Biochemist: The target is large ribosomal subunit protein uL29 from Chloroflexota: MDVREIRRMSDEEILEVLEEQKRGLFNLRFESVTGEVTDTNSLRRARRDVARLMTVLRERQLAAEVVSEDEDGE

The starting nanobody, numbered sequentially along its chain, is: QVQLQESGGGLVQAGGSLRLSCATSTHLDSLRHMAWFRQAPGKEREFVAVLRLRASFTDYANSVKNRFTISRDNAKNTVYLQMNSLKPEDTAVYYCAATSAFGIVYSASEFDNWGQGTQVTVSS

Modelled complex:
Amino acid sequence: MDVREIRRMSDEEILEVLEEQKRGLFNLRFESVTGEVTDTNSLRRARRDVARLMTVLRERQLAAEVVSEDEDGE
Amino acid sequence: QVQLQESGGGLVQAGGSLRLSCATSTHLDSLRHMAWFRQAPGKEREFVAVLRLRASFTDYANSVKNRFTISRDNAKNTVYLQMNSLKPEDTAVYYCAATSAFGIVYSASEFDNWGQGTQVTVSS
């Protein structure tokens, strides 16, 4: 999923996918001890998804902080 | 046990379109993820598309991106794969998969419910 599609998601939707990815990656680390996970491209995709989702949330947080500072006025 | 039933496969000319359906025996709200995988003769089963049912998240294999679209109909407990601009390389048995577990959703090992598959054949 590219960043433009992620920017259309609500904060709640982004947080849901982040929880899914973090828990899924944690589960795969335990399963890899048994030698069943062989697809490194799936892991790379999942880590990329987490990074992109976090980037969009951080952009929204920084934008909200800038607006709040302007409205308060100095 | 969730039962999955694929339909909509068939023979189509290159450049054509097909819509696959996957009906589930349960409400989609009781599941977390549904996906399409495919297996061509002599090859391993590969990821095609995924829908995270609890969010507006979809993703696709690079080879089908911008040609295939995964979607849902909650009233019918059905997930679809719209396949456009089909190529001979898309010829495979297409499988629907589902899980109620958390997961990264790109590996077949993360899905514990599977349909029987539907054949898609794209002629040149």

Structural biologist: All the structures and binding outcomes here are computed predictions, not measurements.

Biochemist: Take the binder edits Phe57Lys and Gly103Tyr. Phe57 in CDR2 rests against target Met1, Val17 and Asp49; Gly103 in CDR3 grazes target Glu20, Gln21 and Gly24. Is binding worse afterward?

Structural biologist: Yes, it is predicted to be worse, with no reliable pose. Tyrosine may be too bulky so near the target helix. The starting design remains the parent, our best so far.

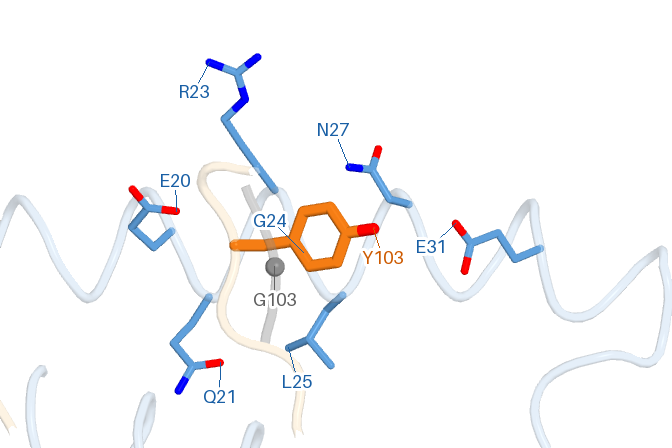
Gly103Tyr overlaid on the parent's pose, with the old residue gray, the new orange, and target residues including Glu20, Gln21 and Gly24 blue. The close-ups each come from a single predicted structure, whose polar contacts are dashed; the text goes by what most predictions agree on, which may be fewer bonds.

Biochemist: In CDR3, Phe102 lies against target Glu20 and Arg23, Glu110 brushes target Leu28, and Phe111 has no stable contact. Is the target held less tightly after Phe102Tyr, Glu110Gln and Phe111Tyr?

Structural biologist: No, about equally tightly in the prediction, so the parent stays. The new contacts are uncertain, but these are conservative edits.

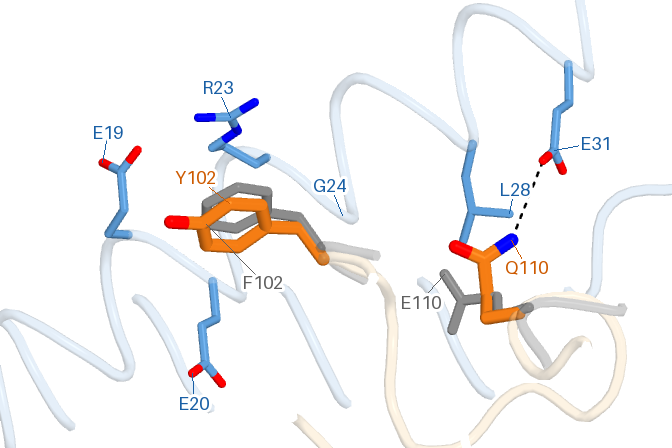
Phe102Tyr and Glu110Gln near target Glu20, Arg23 and Leu28.

Biochemist: Do His33Arg, Phe57Leu and Tyr106His make the binder less sticky? Besides Phe57's packing, they involve hydrogen bonds from CDR1's His33 to target Glu20 and from CDR3's Tyr106 to target Ser42 and Asp49.

Structural biologist: Yes, less sticky, as modelled. No clear pose emerges, though histidine may fall short of target Asp49.

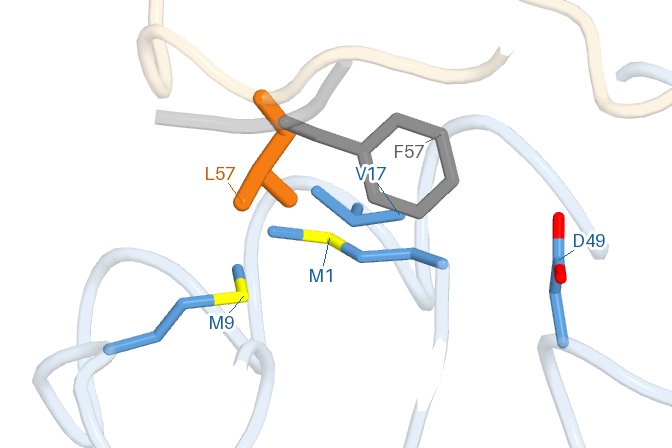
Phe57Leu overlaid on the parent's pose beside target Met1, Val17 and Asp49.

Biochemist: In CDR2, Arg52 meets target Val17, Arg54 meets target Glu16, and Thr58 skims target Met1. Do Arg52Pro, Arg54Met and Thr58Arg give a worse binder?

Structural biologist: Yes, predicted binding is worse. Without a dependable pose, I can only suggest that proline distorts the loop.

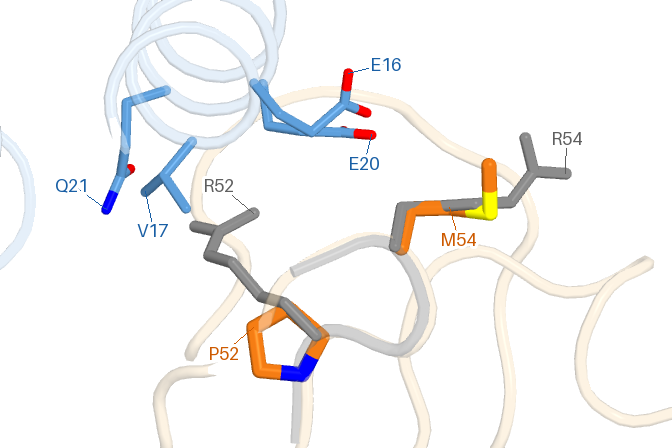
Arg54Met and Arg52Pro overlaid on the parent's pose near target Glu16 and Val17.

Biochemist: This round combines Gly103Tyr, Tyr106Glu and Ser107Gln. Tyr106 leans on target Ser42 and Arg45, while Gly103 and Ser107 make only glancing contact. Does the grip loosen?

Structural biologist: Yes, the computed grip is looser, and the placement uncertain. Glutamate removes a ring and probably repels target Asp49, while tyrosine at 103 may again crowd the helix.

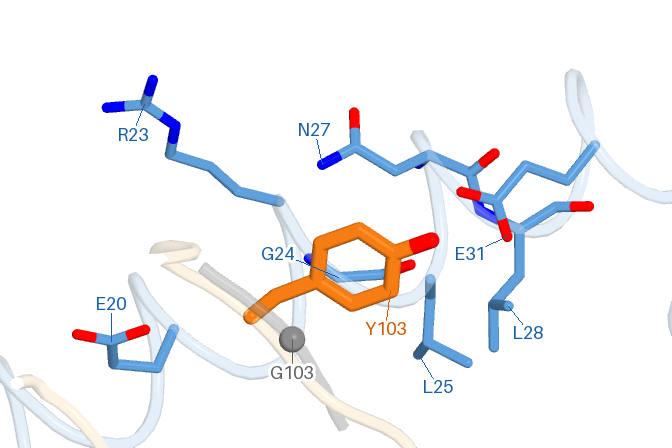
Gly103Tyr overlaid on the parent's pose near target Arg23, Gly24 and Asn27.

Biochemist: What about Arg52Trp, Phe57Ala and Phe102Tyr? The first two old side chains share target Val17, and the third covers target Glu20 and Arg23. Is the binder less sticky?

Structural biologist: No, it is predicted to be far stickier, and becomes the parent. Trp52 spreads across target Met1, Val17, Glu20 and Gln21, Ala57 makes little contact, and Tyr102 adds a hydrogen bond to target Arg23, although Ser56 loses its bond to target Glu13. The broad indole plausibly buries more surface, with alanine making room, but no edit is isolated.

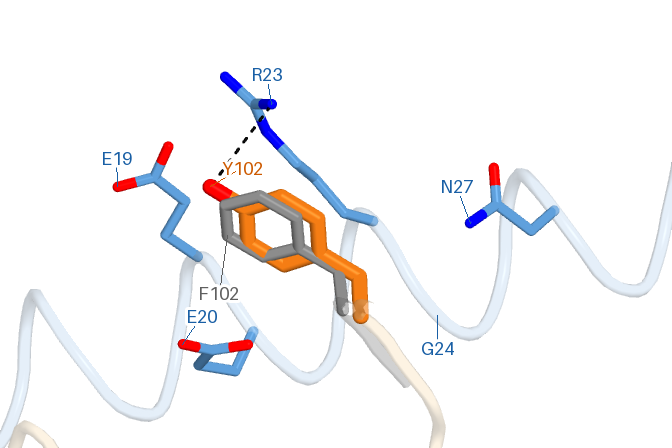
Phe102Tyr beside target Glu20 and Arg23.

Biochemist: Asp59 bonds to target Met1's backbone and pairs with target Arg45. Ile104 nestles among target Gly24, Leu25, Leu28, Ser42, Leu43 and Ala46, and Ser107 brushes target Asp39 and Ser42. Do Asp59Ala, Ile104His and Ser107Thr worsen binding?

Structural biologist: Yes, greatly, by prediction. Thr107 gains a hydrogen bond to target Ser42, but Ala59 loses both polar links, and His104 reaches only target Gly24, Leu28 and Ala46. Histidine probably suits this greasy patch poorly.

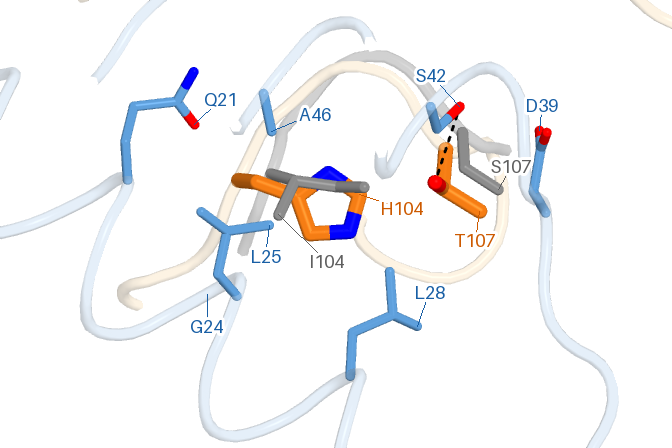
Ile104His and Ser107Thr near target Leu28, Ser42 and Ala46.

Biochemist: Ala55 in CDR2 touches target Glu13 and Glu16, Tyr102 bonds to target Arg23, and Gly103 skims target Glu20. Is the target bound less tightly after Ala55Gly, Tyr102Asn and Gly103Asp?

Structural biologist: Yes, far less tightly in the model, with no trustworthy pose. Losing the ring and placing an acid near target Glu20 could both hurt.

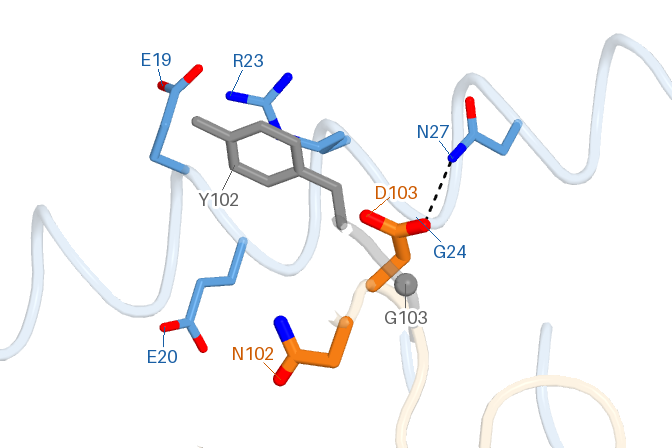
Tyr102Asn and Gly103Asp near target Glu20, Arg23 and Gly24.

Biochemist: Do Tyr102Ile, Ile104Tyr and Ser109Ala reduce stickiness? Tyr102 lies along target Arg23, Ile104 fills the target's leucine-rich patch, and Ser109 has no lasting contact.

Structural biologist: Yes, predicted stickiness drops sharply. The geometry is unresolved, but tyrosine may be too large for that patch.

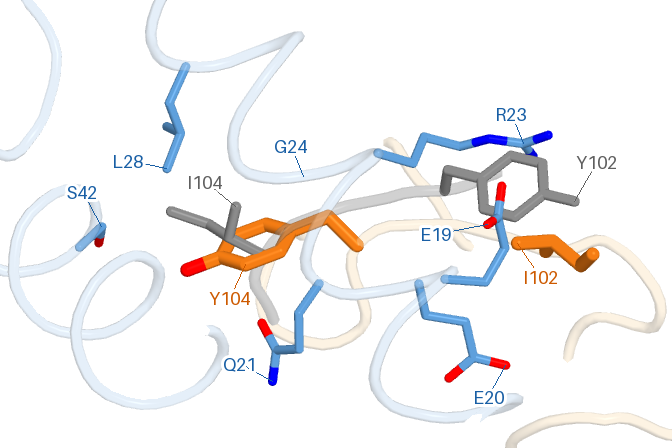
Ile104Tyr and Tyr102Ile near target Arg23, Gly24 and Leu28.

Biochemist: Ala55 sits against target Glu13 and Glu16, Asp59 pairs with target Arg45, and Gly103 grazes target Gly24. Is the binder worse with Ala55Met, Asp59Ile and Gly103Tyr?

Structural biologist: Yes, it is computed to bind far worse, and cannot be placed confidently. Removing the salt bridge and enlarging position 103 are both plausible causes.

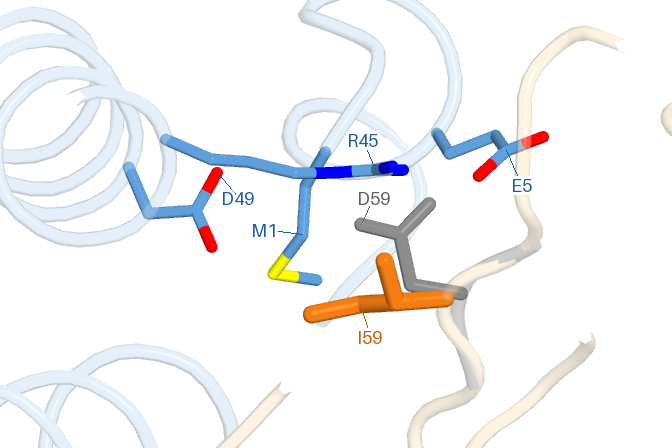
Asp59Ile overlaid on the parent's pose near target Met1, Arg45 and Asp49.

Biochemist: Consider Ile104Asn, Ser107His and Glu110Val. Ile104 occupies the leucine patch, Ser107 skims target Asp39, and Glu110 touches target Leu28 near the like-charged target Glu31. Does the hold weaken?

Structural biologist: Yes, the predicted hold is far weaker. Asn104 keeps only target Leu28 and Ser42, hydrogen bonding to the latter; His107 meets target Asp39, and Val110 loses contact. A polar bond seemingly cannot replace the hydrophobic packing.

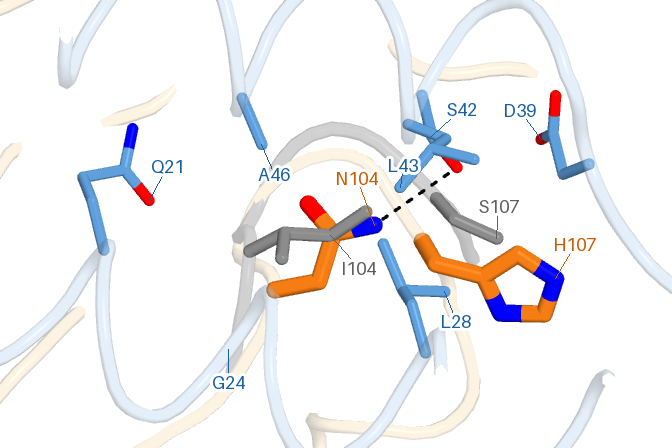
Ile104Asn and Ser107His near target Leu28, Asp39 and Ser42.

Biochemist: Asp29 in CDR1 has no stable contact, His33 bonds to target Glu20, and Ala57 just reaches target Met1, Met9 and Val17. Do Asp29Ser, His33Phe and Ala57Phe leave the binder less sticky?

Structural biologist: Yes, much less sticky as modelled, with no settled pose. Phe33 cannot make that hydrogen bond, and the restored Phe57 may compete with Trp52 for space.

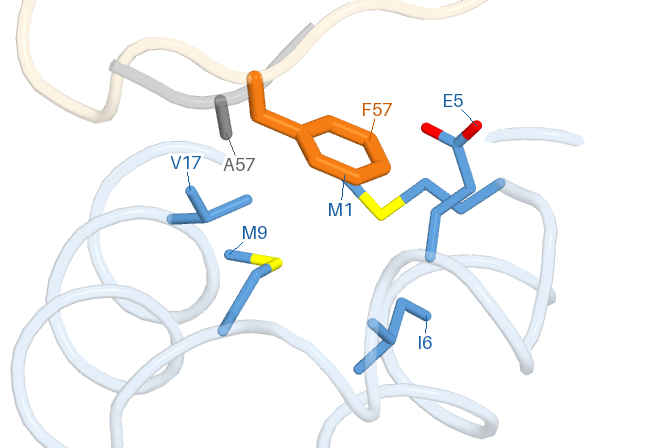
Ala57Phe near target Met1, Met9 and Val17.

Biochemist: Thr58 grazes target Met1 and Glu5, Tyr102 bonds to target Arg23, and Glu110 touches target Leu28. Is binding worse after Thr58Ile, Tyr102Phe and Glu110Tyr?

Structural biologist: No, predicted binding is about the same, and the parent stays. Ile58 remains peripheral and Tyr110 loses contact. Phe102 keeps the packing without the hydrogen bond, suggesting that the ring matters more than the hydroxyl.

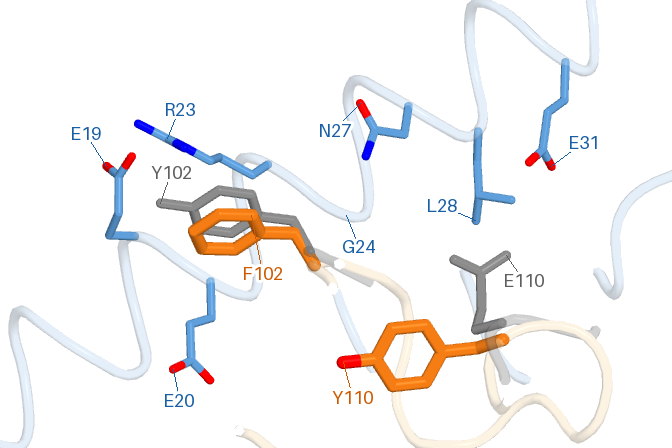
Tyr102Phe and Glu110Tyr near target Glu20, Arg23 and Leu28.

Biochemist: Arg54His, Tyr102His and Glu110Asn replace residues touching target Glu16, Arg23 and Leu28, respectively. Is the target held less tightly?

Structural biologist: No, about equally tightly by computation, so these are not kept. Asn110 loses contact, but His54 still meets target Glu16, and His102 both packs and hydrogen bonds with target Glu20 and Arg23. Another flat ring apparently serves.

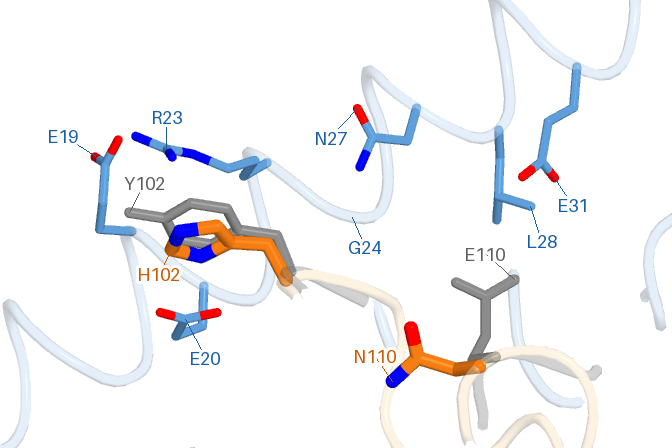
Tyr102His and Glu110Asn near target Glu20, Arg23 and Leu28.

Biochemist: His33 bonds to target Glu20, Trp52 covers the surface around target Val17, and Tyr106 bonds to target Asp49. Does stickiness fall with His33Tyr, Trp52Val and Tyr106Glu?

Structural biologist: Yes, it is predicted to fall steeply. The pose is unreliable, but losing two large rings probably strips away much of the packing.

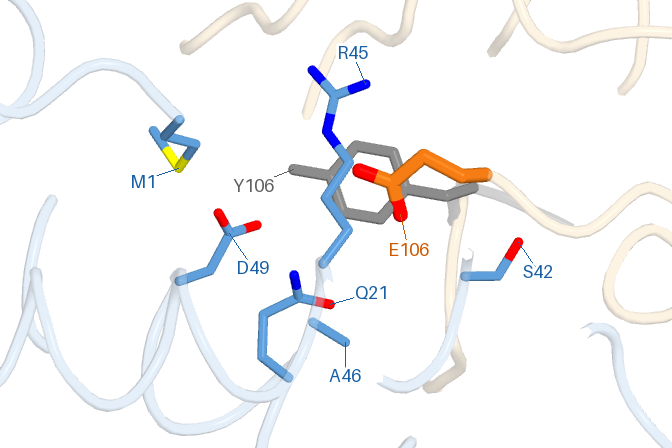
Tyr106Glu overlaid on the parent's pose near target Ser42, Arg45 and Asp49.

Biochemist: This round pairs His33Asn with Phe111Tyr. His33 has that bond to target Glu20, and Phe111 has no regular target partner. Is this a worse binder?

Structural biologist: No, it is predicted to bind better, and becomes the parent. Asn33 only grazes target Glu20, which binder Arg32 now lies against, and Tyr111 stays off the target. These contacts don't readily explain the gain.

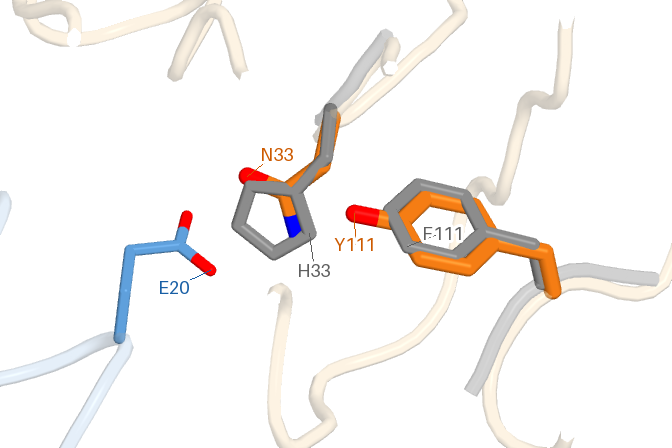
His33Asn and Phe111Tyr with target Glu20.

Biochemist: Ala55's backbone now bonds to target Glu16, Ala57 skims target Met9 and Val17, and Tyr106 still bonds to target Asp49. Do Ala55Tyr, Ala57Ser and Tyr106Trp loosen the grip?

Structural biologist: Yes, the modelled grip is far looser. Tyr55 and Ser57 hydrogen bond to target Glu16 and Glu5, respectively, and Trp106 packs more widely. However, the bond to target Asp49 disappears, and Trp52 leaves target Val17, Glu20 and Gln21. The added bulk may displace better contacts.

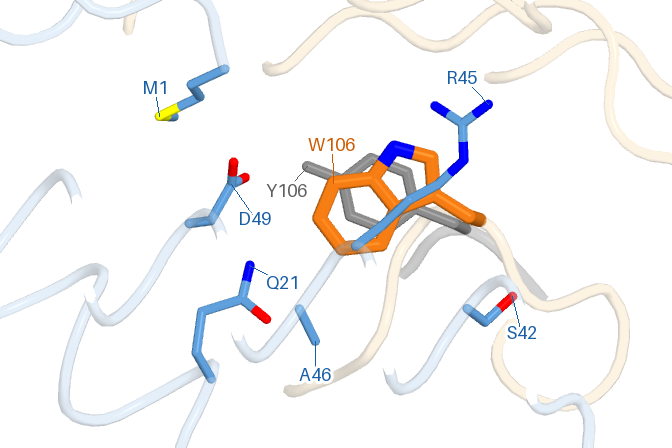
Tyr106Trp near target Gln21, Arg45 and Asp49.

Biochemist: With Ala55 bonded to target Glu16, Tyr102 against target Glu20 and Arg23, and Ser107 brushing target Thr38 and Ser42, do Ala55Arg, Tyr102Asp and Ser107Tyr reduce stickiness?

Structural biologist: Yes, expected stickiness is far lower, with no convincing pose. Aspartate lacks the ring and may repel target Glu20.

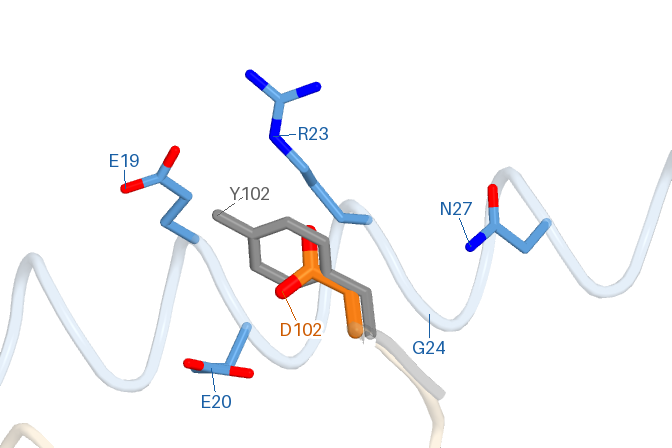
Tyr102Asp overlaid on the parent's pose near target Glu20 and Arg23.

Biochemist: Asp29 and CDR3's Thr99 lack stable target contacts, while Glu110 hydrogen bonds to target Thr38 near target Glu31. Is binding worse after Asp29Ser, Thr99Leu and Glu110Gln?

Structural biologist: No, predicted binding is better, and the edits are kept. Ser29 and Leu99 stay off the target, while Arg54 and Ala55 regain packing against target Glu16. Gln110 keeps its hydrogen bond and may relieve repulsion from target Glu31, though earlier combinations that neutralized this position brought no gain.

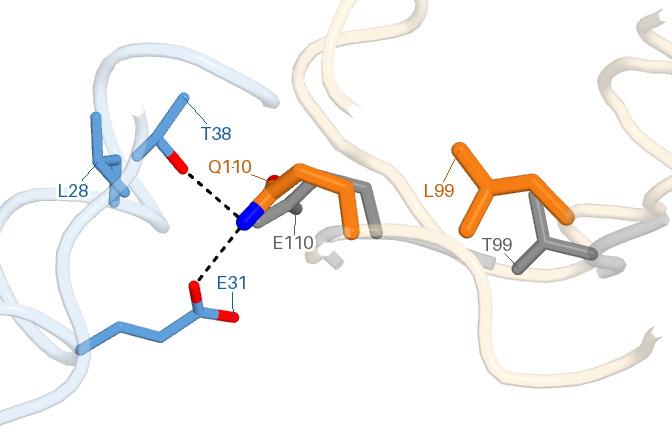
Glu110Gln and Thr99Leu with target Leu28, Glu31 and Thr38.

Biochemist: Which design comes out best overall?

Structural biologist: That one, predicted to bind far better than the start, with moderate confidence in its interface. It carries Asp29Ser, His33Asn, Arg52Trp, Phe57Ala, Thr99Leu, Phe102Tyr, Glu110Gln and Phe111Tyr: QVQLQESGGGLVQAGGSLRLSCATSTHLSSLRNMAWFRQAPGKEREFVAVLWLRASATDYANSVKNRFTISRDNAKNTVYLQMNSLKPEDTAVYYCAALSAYGIVYSASQYDNWGQGTQVTVSS

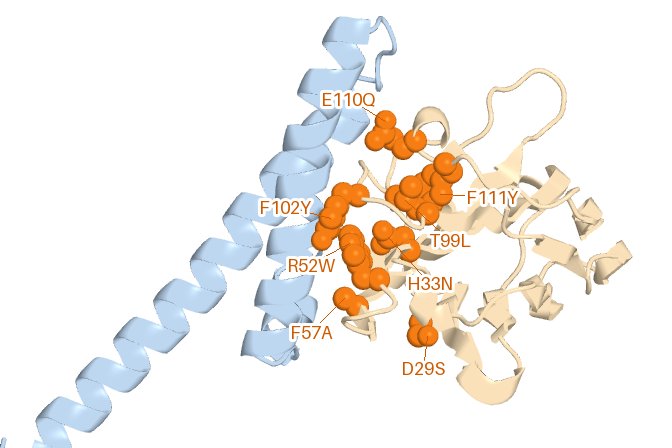
The whole final complex, with the target pale blue, the binder pale orange and side chains that differ from the start as orange spheres.

Biochemist: What does this target want from a binder?

Structural biologist: Since the edits come in groups, each preference is an inference. In CDR2, the predictions favor a broad aromatic at 52 over target Met1 and Val17, paired with a small residue at 57, and Asp59 linking target Met1 and Arg45. In CDR3, they favor a ring at 102 against target Glu20 and Arg23, glycine at 103, isoleucine at 104 in the leucine patch, and tyrosine at 106 to reach target Asp49. Neutral glutamine at 110 appears to suit target Thr38.

They disfavor bulk at 55 or 103, polar or oversized residues at 104, and acids at 102, 103 or 106, where the target's own carboxylates lie close. Extra contacts at the edge do not appear to compensate for disturbing these central ones.